# Nanobody variants against a DUF3572 domain-containing protein

The site on this DUF3572 domain-containing protein from Erythrobacteraceae posed a mixed chemical problem. Its helices presented leucine, alanine and tryptophan side chains beside charged residues and the exposed peptide groups of a loop. A binder had to cover nonpolar surface without leaving the neighbouring polar groups stripped of water and unpaired.

Target sequence: MGDKYSYEKAFTIPQPPDSRFEDNSLSAQTLALAAIGWLVGDAERAERYMAMTGLDPDALRNGLADDAVLASILEFLTNYEPDLIKAAEALATTPEEIVAAHQELAQ

Starting nanobody sequence: EVQLVESGGGLVQPGRSLTLSCAASGFAVSLNIMGWYRQAPGKQRELVAAILFDGGSYADSVKGRFTISRDNAKNSIYLQMNSLRPEDTALYYCAALRKRETVRVYWGQGTQVTVSS

A model of the two together, with the target as the first chain:
Amino acid sequence: MGDKYSYEKAFTIPQPPDSRFEDNSLSAQTLALAAIGWLVGDAERAERYMAMTGLDPDALRNGLADDAVLASILEFLTNYEPDLIKAAEALATTPEEIVAAHQELAQ
Amino acid sequence: EVQLVESGGGLVQPGRSLTLSCAASGFAVSLNIMGWYRQAPGKQRELVAAILFDGGSYADSVKGRFTISRDNAKNSIYLQMNSLRPEDTALYYCAALRKRETVRVYWGQGTQVTVSS
Repeated sequence: MGDKYSYEKAFTIPQPPDSRFEDNSLSAQTLALAAIGWLVGDAERAERYMAMTGLDPDALRNGLADDAVLASILEFLTNYEPDLIKAAEALATTPEEIVAAHQELAQ
Repeated sequence: EVQLVESGGGLVQPGRSLTLSCAASGFAVSLNIMGWYRQAPGKQRELVAAILFDGGSYADSVKGRFTISRDNAKNSIYLQMNSLRPEDTALYYCAALRKRETVRVYWGQGTQVTVSS
């Protein structure tokens, strides 16, 4: 079944290399960026995050590649276990991986 | 099906410019966090620039030289790279962070940028 499915893809649509893959060893930067993407979809959670950090929405949008901003989202998640668990589920990862990513970016 | 296809890489001399393009299909670039990453041989893939709505942000190593932008009509993002340096040599990847059931990160195959005399 998998071989047949793969074979049909090869003959039907010659595609550039597959862009859809879930890298289960995401870098700490990427994990934090994904967490921001998840967070902004919930107004209550986003408000708590911005209150904790003092960031406004413009500062967040302009800081997406700033390691301090990326670390702050992971810190927010690690400080409240219910959010940490929900974020891990939403990011297809584990709470332990989120904690490790925070430690990496906080160095 | 989500696809990201990078183009515009090449061999250039230091101090010159290149524009990278990333054409997206299967989703709208305007509704997602989009980014450019790069990976030099033997190094980890690193975030170079990211864009959400009208806000662009940059790694310190490229600030003032690189600009990320979006063209919604072409469903594409771009990376304008000016004043290129040999340390900018890397495989450059377009990335999209999309929320469905979970947040997933989608990658292109990359386009090579080589800065050498």

Nothing here was measured at the bench: all structures and effects on binding were predicted by computation. Each round compared a variant with the parent, meaning the best design up to that point. Residues are numbered sequentially along each chain, not by an antibody scheme, and every change was made in the binder.

Round 1. Ile33Asn replaced a CDR1 side chain that rested against target Leu33. The predicted effect was strongly negative, and the parent was kept. The variant could not be placed on the target with confidence. Asparagine is close to isoleucine in size but polar, and its amide probably found no hydrogen-bond partner on this nonpolar stretch of helix.

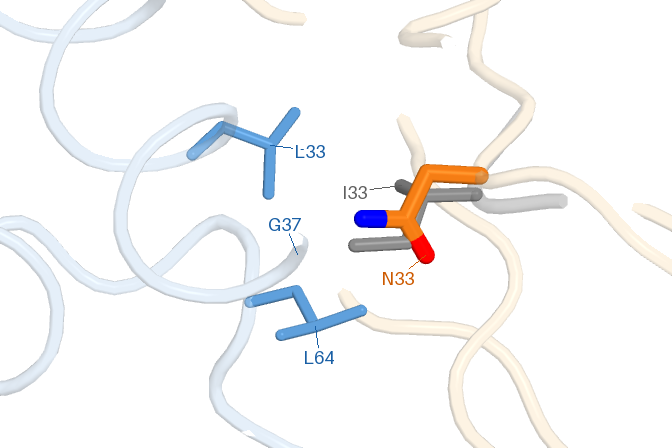
Ile33Asn laid onto the parent's pose, with the old side chain in gray, the new one in orange and target Leu33, Gly37 and Leu64 in blue. In every panel, a dashed line is a polar contact in that particular model; the text goes by what most predictions agree on, which may be fewer bonds.

Round 2. Thr102Ala shortened a CDR3 residue that touched target Ala90. The variant ranked about level with the parent and was not adopted. Alanine made the same contact, which suggested that threonine's hydroxyl and extra methyl group contributed little here.

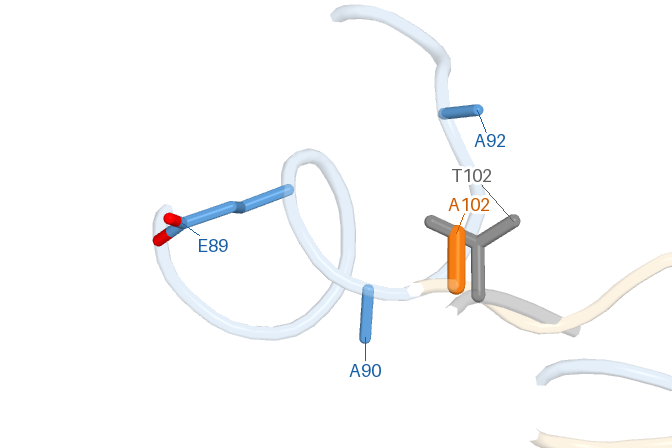
Thr102Ala beside target Glu89, Ala90 and Ala92.

Round 3. Leu97Ile moved the branch point of a CDR3 side chain lying on target Leu33 and Ala34. The variant ranked higher and became the parent. Ile97 met the same two residues, while binder Thr102 lost its contact with target Ala90. Isoleucine may have fitted the helix surface better or steadied its own strand, but the contacts alone did not explain the gain.

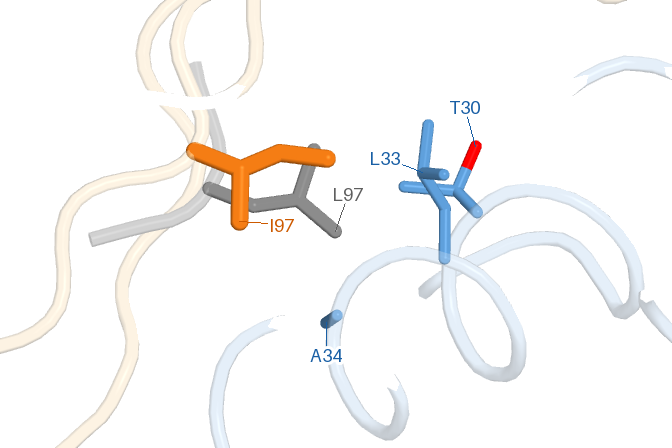
Leu97Ile against target Thr30, Leu33 and Ala34.

Round 4. Leu52Asp put a carboxylate in CDR2, where leucine had packed against target Arg61 and Leu64. It ranked far lower and was dropped. No reliable pose emerged. Although an acid near arginine can look attractive, the change probably removed nonpolar cover from target Leu64 and put a charge where it was costly to shed water.

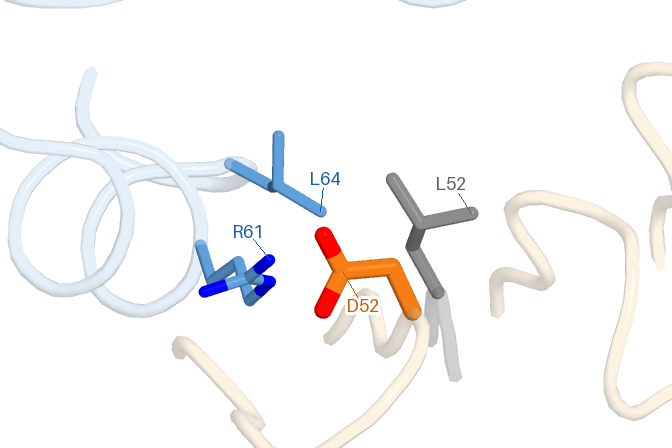
Leu52Asp near target Arg61 and Leu64.

Round 5. Gly56Thr added a side chain at a CDR2 position that only grazed target Arg61 and Asn62. The predicted effect was positive, and the change was carried forward. The pose shifted, Thr56 formed a backbone hydrogen bond to target Asn62, and binder Ser57 gained a hydrogen bond to the backbone of that same residue. Replacing a flexible glycine may have settled CDR2 into a shape that matched this edge of the site.

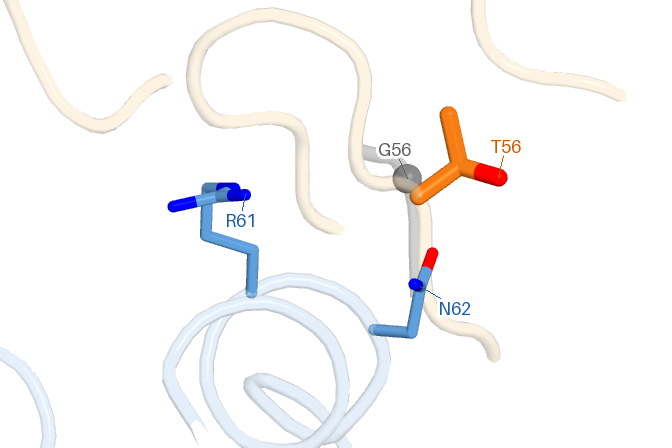
Gly56Thr next to target Arg61 and Asn62.

Round 6. Asp54Ile exchanged a CDR2 acid, which formed a salt bridge with target Arg61, for a branched hydrocarbon. The variant ranked far below the parent and was discarded. Its position on the target was uncertain. Isoleucine could not pair with the arginine, but the charge need not have been the main loss: aspartate also suits tight turns, which a β-branched residue can distort.

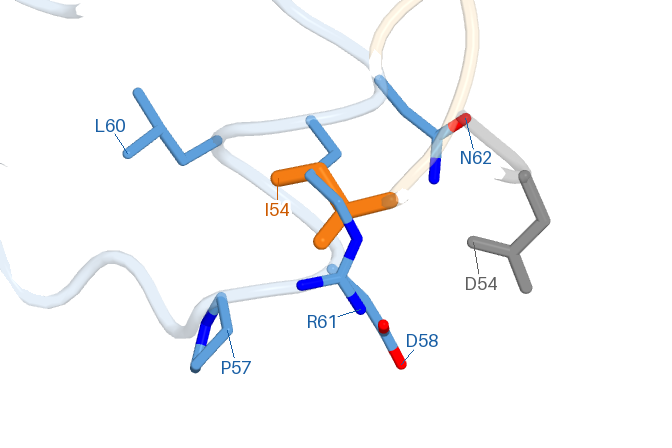
Asp54Ile laid onto the parent's pose, near target Asp58, Leu60, Arg61 and Asn62.

Round 7. Ser57Gly/Val103Ile altered two loops. In CDR2, Ser57 had hydrogen-bonded to the backbone of target Asn62, Leu64 and Ala65. In CDR3, Val103 had touched target Ala34, Trp38 and Leu91 and shared a backbone hydrogen bond with target Ala90. The pair ranked lower and was not kept. In a shifted pose, Gly57 only brushed the target loop, while Ile103 lost Trp38 but held the other contacts. Binder Ile33 and Ala50 also left target Leu64, although some new contacts formed elsewhere. Loss of the serine's hydrogen bonds was a plausible cause, but neither change was tested alone.

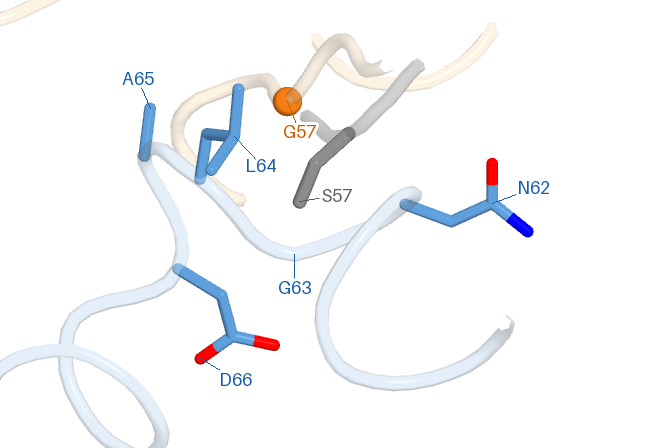
Ser57Gly beside the target segment from Asn62 to Asp66.

Round 8. Val105Ile/Tyr106His changed adjacent CDR3 residues, of which Val105 touched target Thr30 and Tyr106 had no consistent partner. The predicted effect was negative, so the parent stood. The pose moved, with Ile105 against target Leu26 and Ala34 and His106 just reaching target Pro17. Binder Tyr37 and Trp107 gained packing with target Thr30 and Phe21, respectively. Added contacts thus did not ensure a better rank, and they did not reveal which change was responsible.

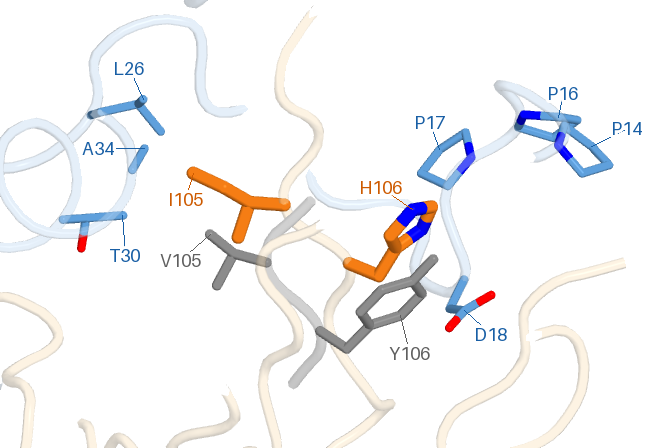
Val105Ile/Tyr106His with target residues including Pro17, Leu26, Thr30 and Ala34.

Round 9. Ser57Tyr/Tyr106Asn placed a large ring where serine had bonded to the target backbone, and an amide where tyrosine had made no lasting contact. This variant ranked far lower and was set aside. Tyr57 lay against target Gln29, Ala65, Asp66 and Leu70 and hydrogen-bonded to Asp67, while Asn106 skimmed target Pro16 and Pro17. In the displaced pose, binder Asp54 and Gly55 gained backbone bonds to target Arg61, but binder Ile33 lost target Leu33 and Leu64, and binder Leu47 lost its bond to target Gln29. The ring may have levered the binder off the nonpolar patch, though its effect was not isolated.

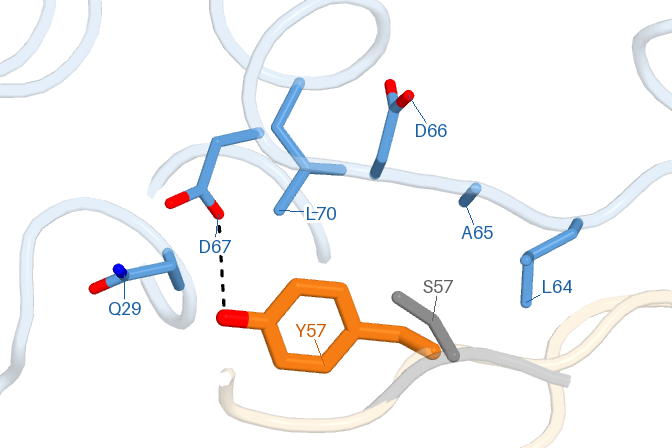
Ser57Tyr with the parent laid onto the new pose, among target Gln29, Ala65, Asp66, Asp67 and Leu70.

Round 10. Ser57Tyr/Lys99His combined the same replacement of the backbone-bonding serine with a change to a CDR3 lysine that leaned on target Trp38. The predicted effect was large and negative, and neither change was retained. No dependable pose was found. Tyr57, shared with the previous round, was the likelier cause, although His99 could have contributed.

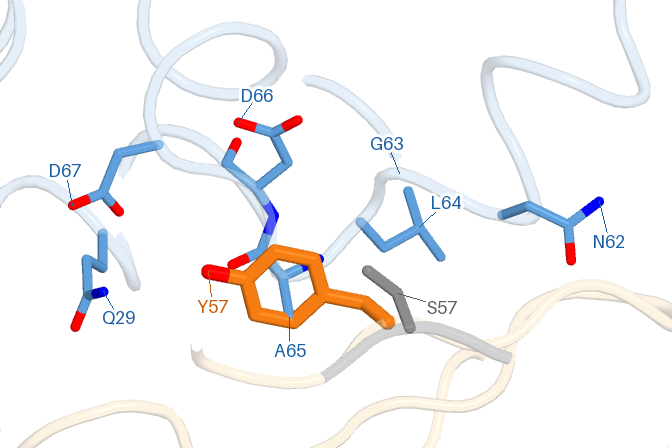
Ser57Tyr laid onto the parent's pose, beside target Gln29 and Asn62 through Asp67.

Round 11. Phe53Gly removed a CDR2 ring that had rested on target Arg61. The variant ranked higher and took over as parent. Gly53 made no persistent contact, the pose shifted, and the salt bridge from binder Asp54 to target Arg61 disappeared. These losses did not account for the gain; glycine perhaps allowed the turn to relax. The result also suggested that Asp54Ile had suffered from more than a missing salt bridge.

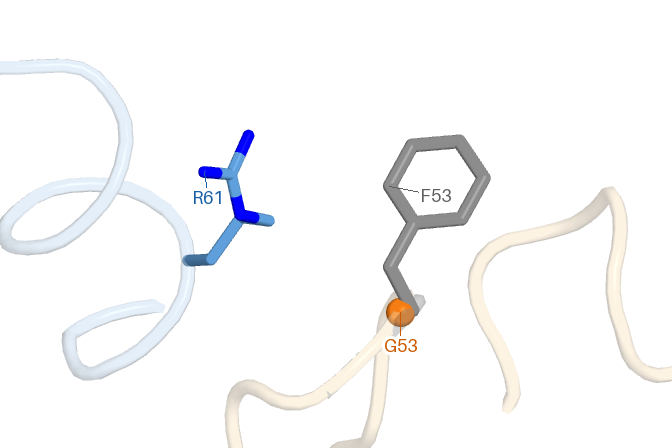
Phe53Gly beside target Arg61.

Round 12. Thr56Leu/Ile97Phe enlarged both the residue with a backbone hydrogen bond to target Asn62 and the one lying on target Leu33 and Ala34. The predicted effect was roughly neutral, and the parent stayed. Leu56 preserved the hydrogen bond, and Phe97 kept both contacts while also reaching target Thr30. Both positions seemed to have room for larger side chains, although opposing effects could have cancelled.

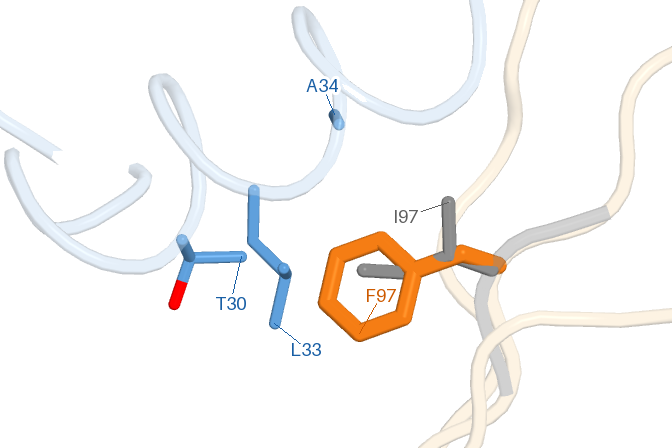
Ile97Phe against target Thr30, Leu33 and Ala34.

Round 13. Ser57Lys introduced a long, charged side chain where serine had nestled against target Asn62 through Ala65 and bonded to their backbone. It ranked far lower and was rejected. The complex could not be modelled with confidence. Lysine can donate hydrogen bonds, but it was probably too long to use the space that the small hydroxyl had occupied.

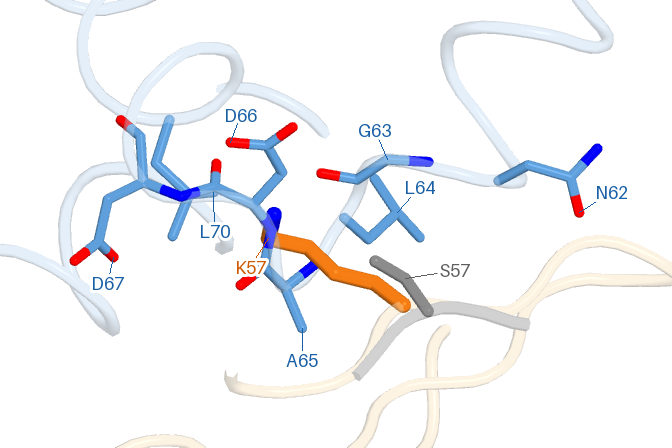
Ser57Lys laid onto the parent's pose, with target Asn62 through Asp67 and Leu70.

Round 14. Gly55Trp/Lys99Val replaced a CDR2 glycine in light contact with target Arg61 and Asn62, along with the lysine on target Trp38. A strongly negative predicted effect left the parent in place. Trp55 packed against target Val40, Leu60, Arg61 and Leu64, and Val99 against target Ala34 and Trp38. As the pose shifted, however, binder Ile33 and Leu52 both lost target Leu64, and Leu52 also lost target Arg61. The indole may have displaced better-fitting side chains, though a cost from Val99 could not be excluded.

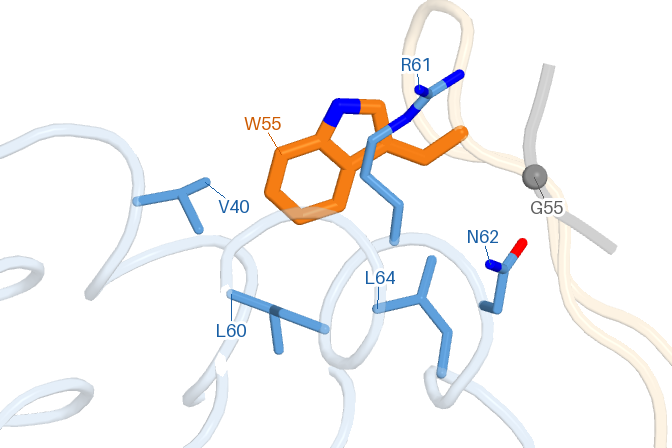
Gly55Trp among target Val40, Leu60, Arg61, Asn62 and Leu64.

Round 15. Ile33Arg/Ala59Val changed the CDR1 residue spanning target Leu33 and Leu64, together with a CDR2 alanine that scarcely reached target Ala65. The pair ranked far lower and went no further. It yielded no trustworthy pose. A bulky charged group between two leucines was the likely problem, in line with the result for Ile33Asn, but the valine's share remained unknown.

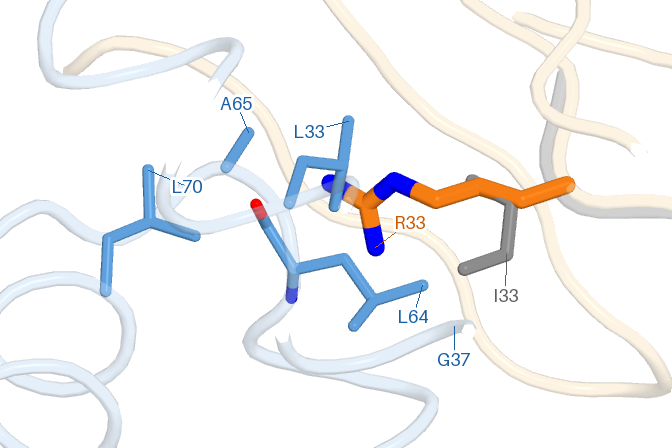
Ile33Arg laid onto the parent's pose, facing target Leu33, Gly37, Leu64, Ala65 and Leu70.

Round 16. Arg98Ile/Val105Pro altered CDR3, where Arg98 had no regular target contact and Val105 now touched target Leu26 and Thr30. The predicted effect was positive, and both changes entered the parent. Ile98 likewise had no regular partner, and Pro105 kept the valine's contacts. Binder Thr102 gained target Ala92, while binder Lys99 lost target Trp38. With no new partners at either changed position, the gain may have come from the shape or stiffness of CDR3, and it could not be assigned to one change.

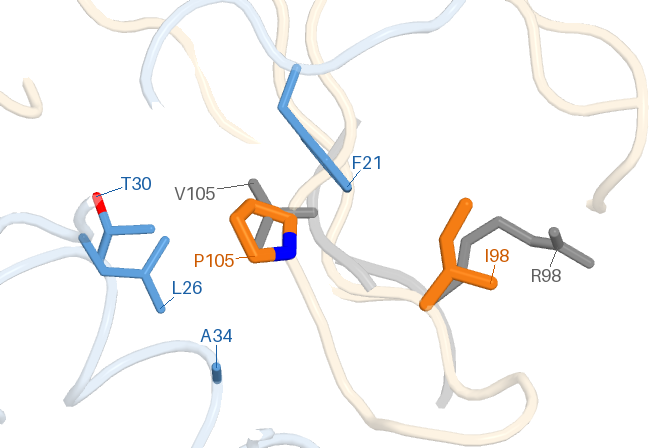
Arg98Ile/Val105Pro with target Phe21, Leu26, Thr30 and Ala34.

Round 17. Ile33Gly deleted the side chain that by then touched target Leu33, Ile36 and Leu64. The variant ranked far lower, and isoleucine was retained. No convincing placement was obtained. Because glycine added neither bulk nor charge, the result suggested that the nonpolar packing itself mattered, although a looser CDR1 may also have played a part.

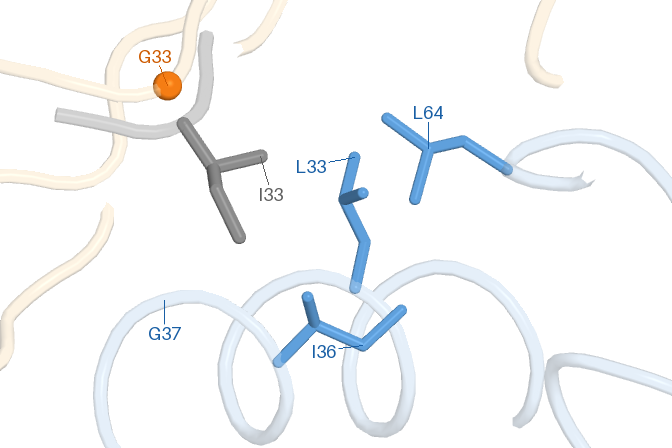
Ile33Gly opposite target Leu33, Ile36, Gly37 and Leu64.

Round 18. Ser57Phe substituted a nonpolar ring for the hydroxyl bonded to the backbone of target Asn62, Leu64 and Ala65. Its predicted effect was strongly negative, and the parent was unchanged. The binding pose could not be established. Phenylalanine probably both crowded the target loop and left its peptide groups without a partner.

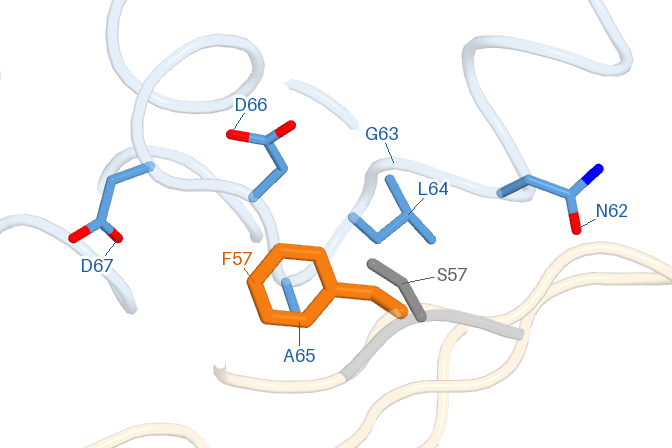
Ser57Phe laid onto the parent's pose, beside target Asn62 through Asp67.

Round 19. Gly55Tyr added an aromatic side chain to the CDR2 turn, where glycine had lightly touched target Arg61 and Asn62. The variant ranked far below the parent and was not taken up. Its placement on the target remained unresolved. Together with the tryptophan variant, this suggested that the position lacked room for a large ring or needed backbone angles that glycine adopts most easily.

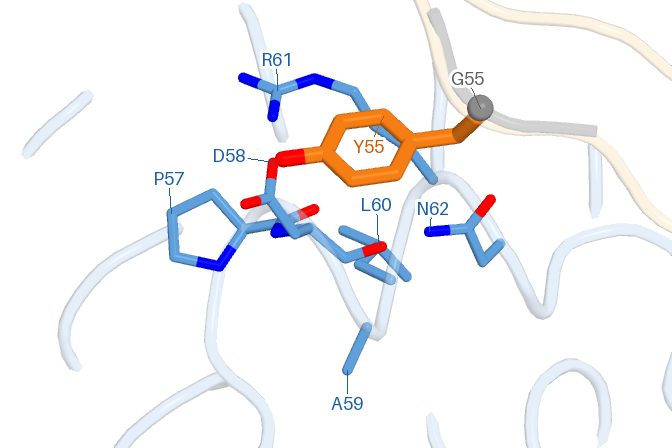
Gly55Tyr laid onto the parent's pose, near target Pro57 through Asn62.

The best design overall was the variant from round 16, which carried Phe53Gly/Gly56Thr/Leu97Ile/Arg98Ile/Val105Pro. It ranked far higher than the starting nanobody, and its interface was predicted with confidence.

Final nanobody sequence: EVQLVESGGGLVQPGRSLTLSCAASGFAVSLNIMGWYRQAPGKQRELVAAILGDGTSYADSVKGRFTISRDNAKNSIYLQMNSLRPEDTALYYCAAIIKRETVRPYWGQGTQVTVSS

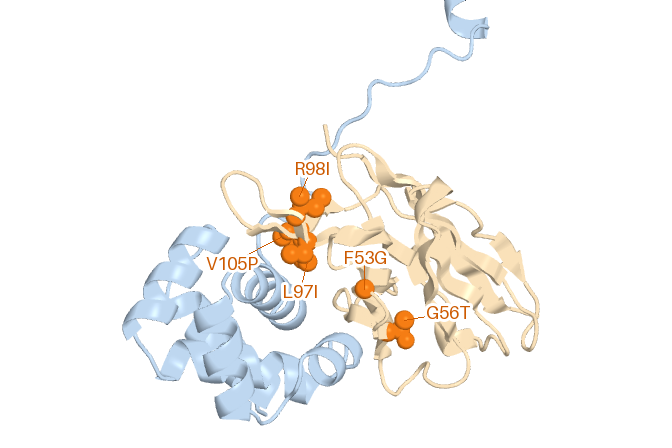
The final complex, with the target in pale blue, the binder in pale orange and the side chains that differ from the start as orange spheres.

The predictions favored a binder that covered target Leu33, Ala34 and Leu64 with nonpolar side chains and offered a small hydroxyl to the adjoining backbone. Binder Ile33 and Leu52 appeared central to the first task, since every variant that replaced either ranked far lower. At binder position 97, isoleucine was preferred to leucine, and phenylalanine was tolerated in a paired change. Binder Ser57 served the second task, bonding to target Asn62, Leu64 and Ala65. The variant with glycine there ranked lower, and those with tyrosine, lysine or phenylalanine ranked far lower.

Around this core, the predictions favored a CDR2 with glycine at 53 and 55, aspartate at 54 and threonine over glycine at 56, and a CDR3 carrying Ile98 and Pro105 together. In the final model, binder Val103 packed among target Ala34, Trp38 and Leu91 and paired its backbone with target Ala90. Framework Tyr37 and Leu47, which were never varied, hydrogen-bonded to target Thr30 and Gln29, respectively. The changes to avoid, by these predictions, were polarity or lost bulk at binder position 33, an acid at 52, isoleucine at 54, and large side chains at 55 or 57, even where they made new contacts of their own.